# Side-chain replacements in a nanobody against the molybdopterin synthase sulfur carrier subunit

The site on the molybdopterin synthase sulfur carrier subunit poses a mixed chemical problem. Its strands expose nonpolar side chains beside charged ones, while its C-terminal tail runs from two prolines and a phenylalanine into residues that offer little except backbone. A binder has to cover the nonpolar surface without leaving buried polar groups unpaired.

Target sequence: MGPHRSGRRTGRGPSRGVAVTAAAEARRTPDSPVRVSGTVRYWAAAKSAAGRAEEPYLAATLAEALAAVRAAHAGRPELLRVLTVCSFLVDGDPVGGREHAEVPLTEGGTVEVLPPFAGG

Starting nanobody sequence: QVQLQESGGGLVQPGGSLRLSCAASGSLSSNYAMGWYRQDPGKGRELVALIYNDGNADYAGSVKGRFTISRDNAKNTVYLEMSSLKPEDTAVYYCNAMELRRGGILQNFWGQGTQVTVSS

Folding the sequences together gives this model.
Amino acid sequence: MGPHRSGRRTGRGPSRGVAVTAAAEARRTPDSPVRVSGTVRYWAAAKSAAGRAEEPYLAATLAEALAAVRAAHAGRPELLRVLTVCSFLVDGDPVGGREHAEVPLTEGGTVEVLPPFAGG
Amino acid sequence: QVQLQESGGGLVQPGGSLRLSCAASGSLSSNYAMGWYRQDPGKGRELVALIYNDGNADYAGSVKGRFTISRDNAKNTVYLEMSSLKPEDTAVYYCNAMELRRGGILQNFWGQGTQVTVSS
Repeated sequence: MGPHRSGRRTGRGPSRGVAVTAAAEARRTPDSPVRVSGTVRYWAAAKSAAGRAEEPYLAATLAEALAAVRAAHAGRPELLRVLTVCSFLVDGDPVGGREHAEVPLTEGGTVEVLPPFAGG
Repeated sequence: QVQLQESGGGLVQPGGSLRLSCAASGSLSSNYAMGWYRQDPGKGRELVALIYNDGNADYAGSVKGRFTISRDNAKNTVYLEMSSLKPEDTAVYYCNAMELRRGGILQNFWGQGTQVTVSS
């Protein structure tokens, strides 16, 4: 029932007030990644394991953001282990079973990292 | 099938308090986590508080110290105590139940939402 962000045709406002700039970005080469900035937020055991409540991402997809998190925290084996069992929300929407490489991120967006029930 | 019914929303002045309630009906397994989300018009849903079946709770940074989530198992009800309310807390608040499994969400149930408005 809740509304979603459904389209990206108008989701990017003109940051410089020039429509040509928006059109130029839309015509980037098909193989160039379009990385965006946003926030990874950790909850519960993931927050404890990360040692922080949040950190920035600069990534095009969930897979890229999580790979960067793993690389940045190579010395935190508890976080790396917890991440293997977490659920994720992107901009408030559950990722579910989707391939993380196919989950795009948004400028100013969020990735919520939710560990499962502890006993589980 | 789980059904969720929120209540307790309303209009309050800045600095005021409200208590939201979410009554659950149907079977809830020990693997559920329950939470409160909020949504401004035209934006995605934001997870603001989460409570696991073992009673462990966690909060978004924007509400930590002001909001408290709790559960009354005898009444099968989850509460969100909101204090020191700010205009930024104005939103539709949704109760959610998530059956979590390793690596994903098995089932996800939503309430209908209750409006909270913080305004002079």

All structures and outcomes here are predictions from a structural model, plausible but not verified by measurement. Numbering is sequential along each chain and follows no antibody scheme.

At the start, the binder's framework sets Tyr37 against target Leu89 and Leu47 against target Trp43, and its Glu46 pairs with target Arg41. CDR2 spans the target from Trp43 and Lys47 to the tail, and CDR3 reaches target Val85, Pro94 and Pro116. Each candidate carries replacements in the binder and is compared with the parent, the best design so far.

## 1. Arg101→Leu

With Arg101→Leu in CDR3, predicted binding is much weaker. The arginine only grazes target Val85, Ser87 and Pro116, yet the candidate cannot be placed reliably on the target. Such light contacts do not explain the loss, and the arginine may instead support the loop's shape.

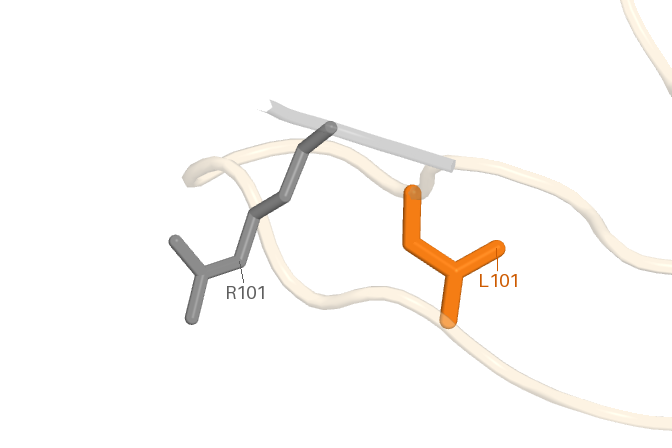
Arg101→Leu laid onto the parent's pose, with the old side chain gray and the new one orange; target residues, blue in close-ups, are too distant to be drawn here. Dashes in these pictures mark polar contacts in a single prediction; the text counts only contacts that most of the models share.

## 2. Gly103→Leu

Gly103→Leu in CDR3 is computed to be unfavorable. The glycine makes a main-chain hydrogen bond with the backbone of target Val85, whereas the leucine candidate has no dependable binding geometry. A bulky side chain may be hard to fit in this arrangement of the loop.

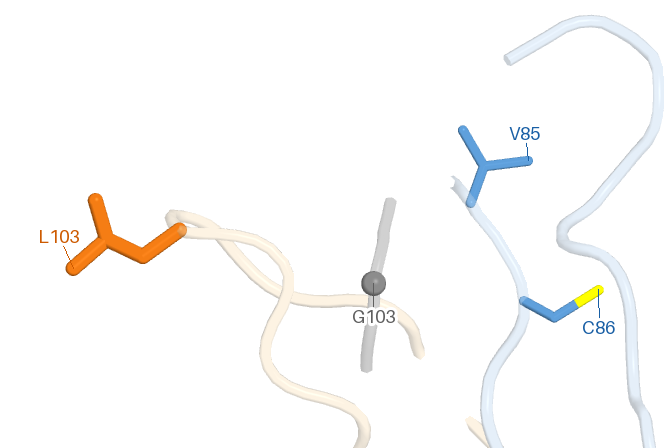
Gly103→Leu laid onto the parent's pose, beside target Val85 and Cys86.

## 3. Asp58→His + Gly103→Asn + Ile105→Val

Together, Asp58→His + Gly103→Asn + Ile105→Val greatly reduce predicted binding. In the parent, CDR2 Asp58 rests against target Trp43, hydrogen-bonds to the Ala44 backbone and forms a salt bridge with Lys47. In CDR3, Gly103 bonds to target Val85 and Ile105 touches target Pro94. No trustworthy pose emerges for the candidate. Losing the acidic group is a plausible cause, but the three effects cannot be separated.

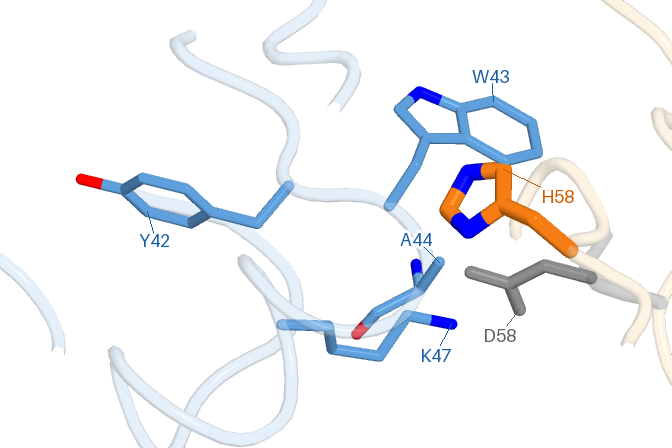
Asp58→His laid onto the parent's pose, with target Tyr42, Trp43, Ala44 and Lys47.

## 4. Arg102→Phe

Arg102→Phe in CDR3 leaves predicted binding far weaker, so the starting design is still the parent. The arginine lies against target Val85. A phenyl ring might seem a good partner for valine, but the candidate's placement becomes uncertain. The position may need arginine's flexibility or charge.

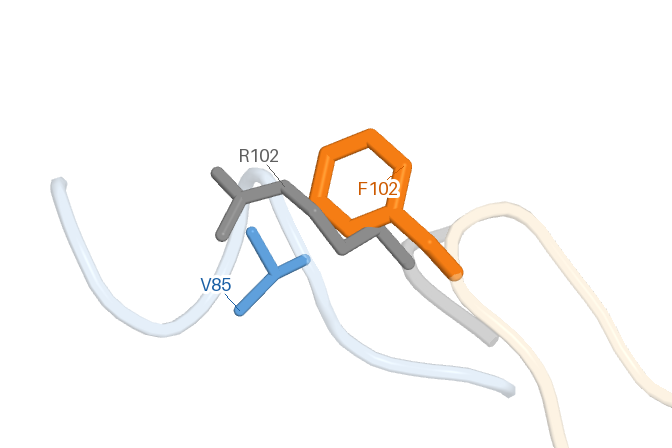
Arg102→Phe beside target Val85.

## 5. Asp54→Arg + Gly104→Arg + Asn108→Ser

With Asp54→Arg + Gly104→Arg + Asn108→Ser, predicted binding is improved, and this candidate becomes the parent. In CDR3, Gly104 only brushes target Ser87, while Arg104 lies against target Val85 and hydrogen-bonds to its backbone. Arginine suits such a spot because it carries donors on a long nonpolar stem. The other contacts stay faint: CDR2 position 54 adds target Gly119 to Ala118, and CDR3 position 108 adds target Gly92 to Pro94.

The binder also shifts. Its Ala33 meets target Phe117, and the backbones of its Arg45 and Leu47 bond to target Thr110 and Glu112, respectively. No single replacement can be credited.

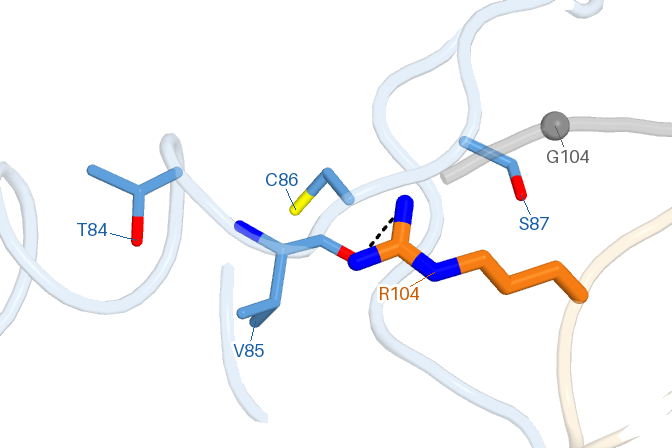
Gly104→Arg with the old binder laid onto the new pose, near target Thr84, Val85, Cys86 and Ser87.

## 6. Tyr52→Ser

Tyr52→Ser in CDR2 makes predicted binding much stronger and is carried forward. In the shifted parent, the tyrosine's packing has narrowed to target Phe117, and serine keeps that contact. The backbone of binder Tyr59 also gains a hydrogen bond to target Lys47. The smaller side chain probably lets CDR2 settle closer to the target.

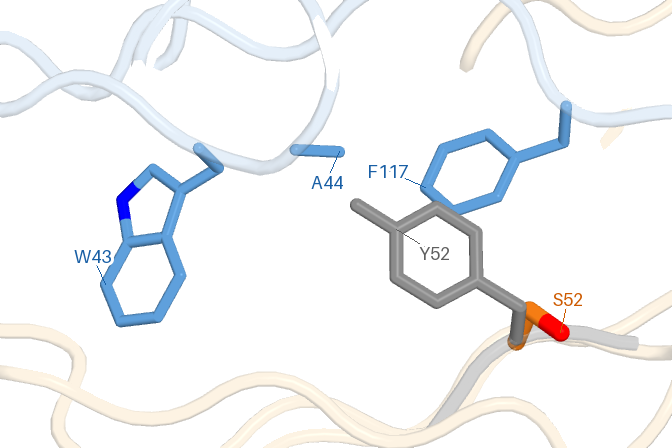
Tyr52→Ser with target Trp43, Ala44 and Phe117.

## 7. Leu100→Arg

Leu100→Arg in CDR3 is computed to be strongly unfavorable. Both side chains contact target Phe117, but the surrounding hold on the tail loosens. Binder Asn53 and Arg54 lose their contacts with target Ala118, and binder Gly103 loses the backbone hydrogen bond it now makes with Phe117. A longer, charged residue beside the ring may displace the tail.

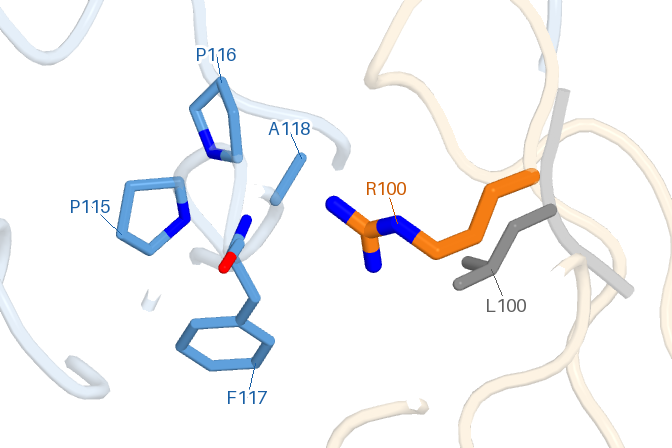
Leu100→Arg with target Pro115, Pro116, Phe117 and Ala118.

## 8. Gly103→Thr

After Gly103→Thr, predicted binding is essentially unchanged, and the parent keeps glycine. Threonine preserves the backbone bond with target Phe117 and adds packing against that residue and Pro116. Meanwhile, binder Leu50 leaves Phe117, and binder Arg104 loses its bond to target Val85. The gains and losses appear to cancel.

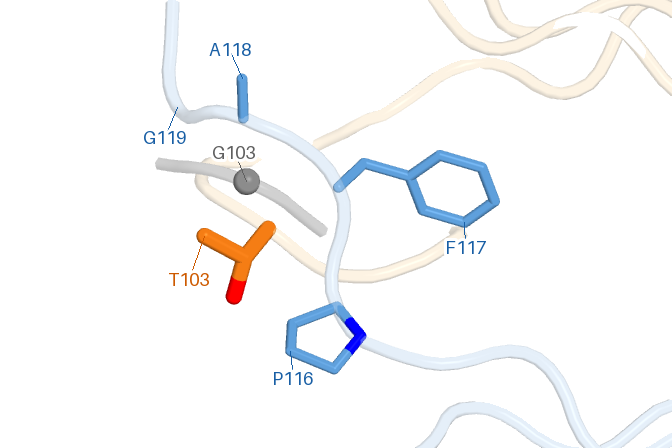
Gly103→Thr with target Pro116, Phe117, Ala118 and Gly119.

## 9. Ala33→Lys + Gly103→Ser + Ile105→Leu

For Ala33→Lys + Gly103→Ser + Ile105→Leu, predicted binding is sharply reduced. In CDR1, Lys33 trades alanine's packing against target Phe117 for hydrogen bonds to the Pro115 and Pro116 backbone. Binder Ser103 has no lasting contact in place of glycine's bond to Phe117. Binder Leu105 still touches target Ser87 and Pro94, but lacks isoleucine's backbone bond to Ser87 and its contacts with Leu89 and Phe117.

The pose moves, taking binder Tyr37 from target Gly92 to Leu89 and drawing binder Leu50 and Ser52 off Phe117. Uncovering that ring is a likely cost, though it cannot be assigned to one replacement.

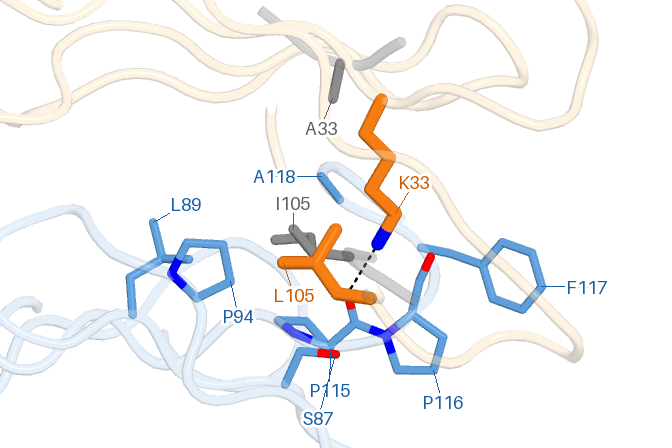
Ile105→Leu and Ala33→Lys with target Ser87, Leu89, Pro94 and Pro115 through Ala118.

## 10. Ser29→Phe

Ser29→Phe in CDR1 is computed to be favorable and joins the parent. Neither residue makes a persistent contact with the target, so the contacts do not explain the gain. An effect on CDR1 conformation is possible.

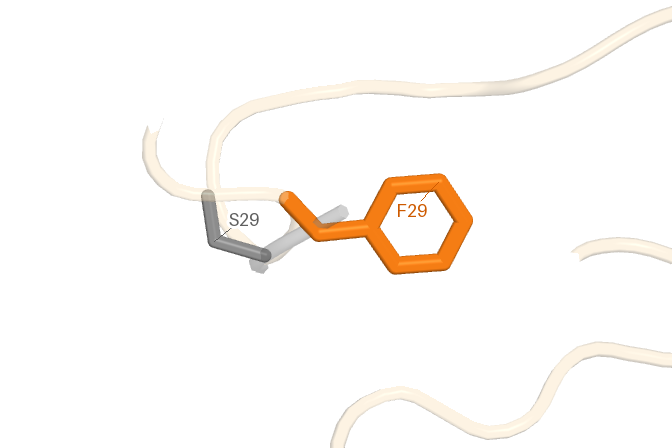
Ser29→Phe, with no target residue near enough to be drawn.

## 11. Ile105→Arg

Ile105→Arg gives far weaker predicted binding. Isoleucine nestles among target Ser87, Pro94, Leu114 and Phe117, with its backbone bonded to Ser87, while arginine finds no stable partner. The binder shifts, gaining contacts with target Leu89, Pro116 and Ser87 but losing those with Gly92 and Glu112, along with its Gly103 bond to Phe117. This largely nonpolar recess seems unable to accommodate a long, charged side chain.

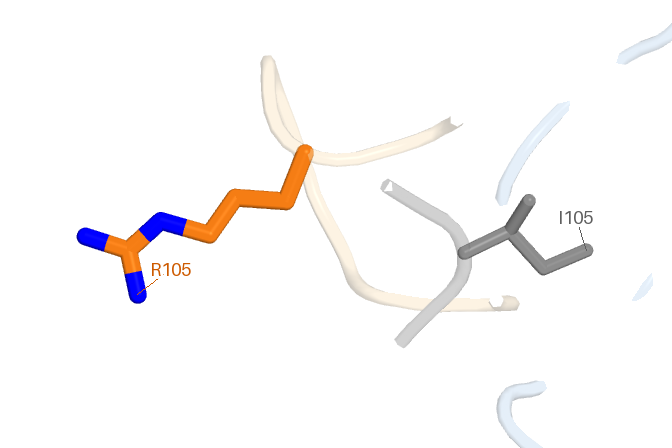
Ile105→Arg with the old binder laid onto the new pose and no target residue within drawing distance.

## 12. Tyr59→Phe

Tyr59→Phe in CDR2 leaves predicted binding about the same and is not adopted. The backbone hydrogen bond to target Lys47 gives way to glancing contact with Trp43 and Lys47. Neither that bond nor the tyrosine hydroxyl appears essential.

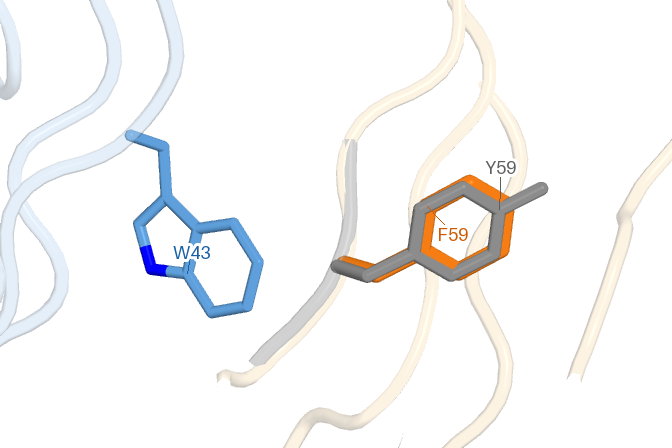
Tyr59→Phe beside target Trp43.

## 13. Tyr59→Glu

With Tyr59→Glu, predicted binding is reduced. Glutamate also loses the bond to target Lys47 and only skims it and Trp43, although binder Arg104 gains a bond to the backbone of target Cys86. Since phenylalanine loses the same bond without penalty, the cost more likely comes from removing the ring or adding negative charge.

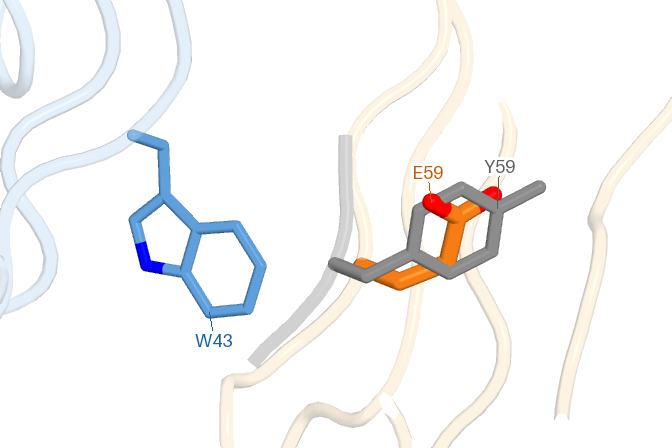
Tyr59→Glu beside target Trp43.

## 14. Ile105→Leu

On its own, Ile105→Leu is computed to be highly unfavorable. Leucine keeps the backbone bond to target Ser87 and the Pro94 contact, and it reaches Leu89, but it no longer packs against Ser87, Leu114 or Phe117. Binder Arg104 also loses its bond to target Val85. The two side chains are isomers, so the position of the branch seems decisive. This replacement could account for much of the loss in candidate 9.

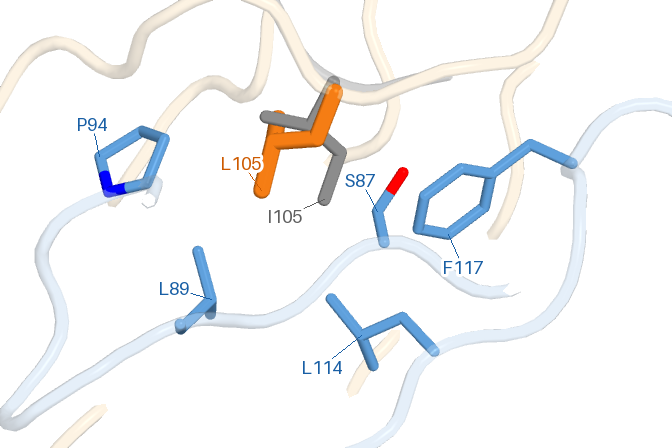
Ile105→Leu among target Ser87, Leu89, Pro94, Leu114 and Phe117.

## 15. Asn53→Gln

Asn53→Gln in CDR2 makes predicted binding weaker. Both amides hydrogen-bond to the backbone of target Ala118, so the contacts offer no explanation. Glutamine's extra methylene may make the same bond costlier to hold in place.

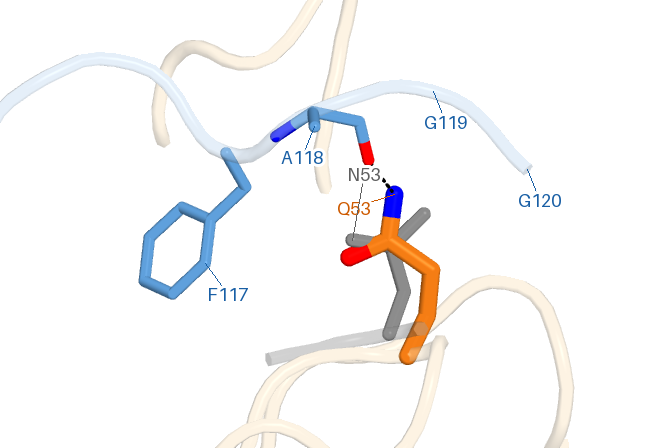
Asn53→Gln with target Phe117, Ala118, Gly119 and Gly120.

## 16. Gly103→Ser

With Gly103→Ser alone, predicted binding is effectively unchanged, and the parent stays. Serine exchanges the backbone bond with target Phe117 for packing against Pro116. As with threonine, a small side chain seems tolerated in this pose, which makes serine an unlikely main cause of the loss in candidate 9.

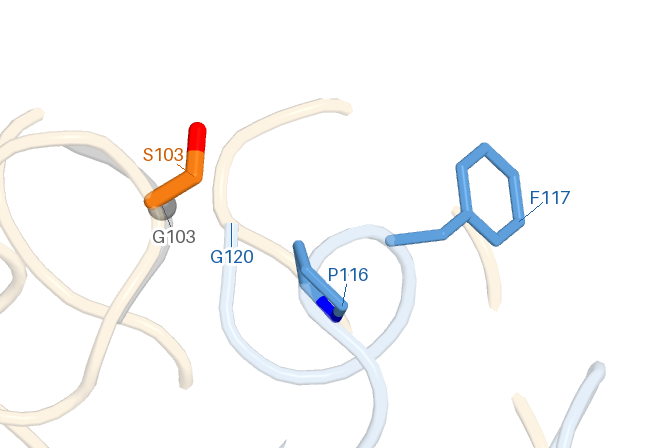
Gly103→Ser with target Pro116, Phe117 and Gly120.

## The resulting design and what the predictions favor

The best design is candidate 10, which carries Ser29→Phe + Tyr52→Ser + Asp54→Arg + Gly104→Arg + Asn108→Ser. Its predicted binding is much stronger than that of the starting nanobody, and its interface is modelled with confidence.

Final nanobody sequence: QVQLQESGGGLVQPGGSLRLSCAASGSLFSNYAMGWYRQDPGKGRELVALISNRGNADYAGSVKGRFTISRDNAKNTVYLEMSSLKPEDTAVYYCNAMELRRGRILQSFWGQGTQVTVSS

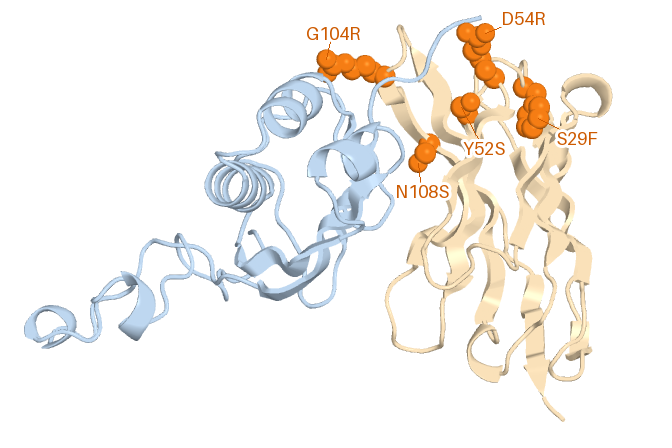
The whole final complex, with the target pale blue, the binder pale orange and the side chains that differ from the start as orange spheres.

The predictions favor a binder that surrounds target Phe117 with small or aliphatic side chains: Ala33, Ser52, Leu100 and Ile105. Serine does much better than tyrosine at 52. Position 105 favors isoleucine, which links the ring to target Ser87, Pro94 and Leu114.

Around this core, the favored binder pairs polar groups with exposed target backbone: its Asn53 with Ala118, Arg54 with Gly119, and Arg104 with Val85. The two arginines are supported only as a set with Ser108. Binder Leu47, Leu50 and Asp58 cover target Trp43, and Asp58 also pairs with target Lys47. Binder position 59 accepts tyrosine or phenylalanine, and 103 accepts glycine, serine or threonine in the final pose. Phenylalanine is favored at 29 for no evident reason.

The predictions argue against arginine at binder positions 100 and 105, glutamate at 59 and, at least in the starting pose, leucine at 101 or 103 and phenylalanine at 102. Even the conservative Ile105→Leu and Asn53→Gln reduce predicted binding, which suggests that this site selects for side-chain shape and length as well as chemical class.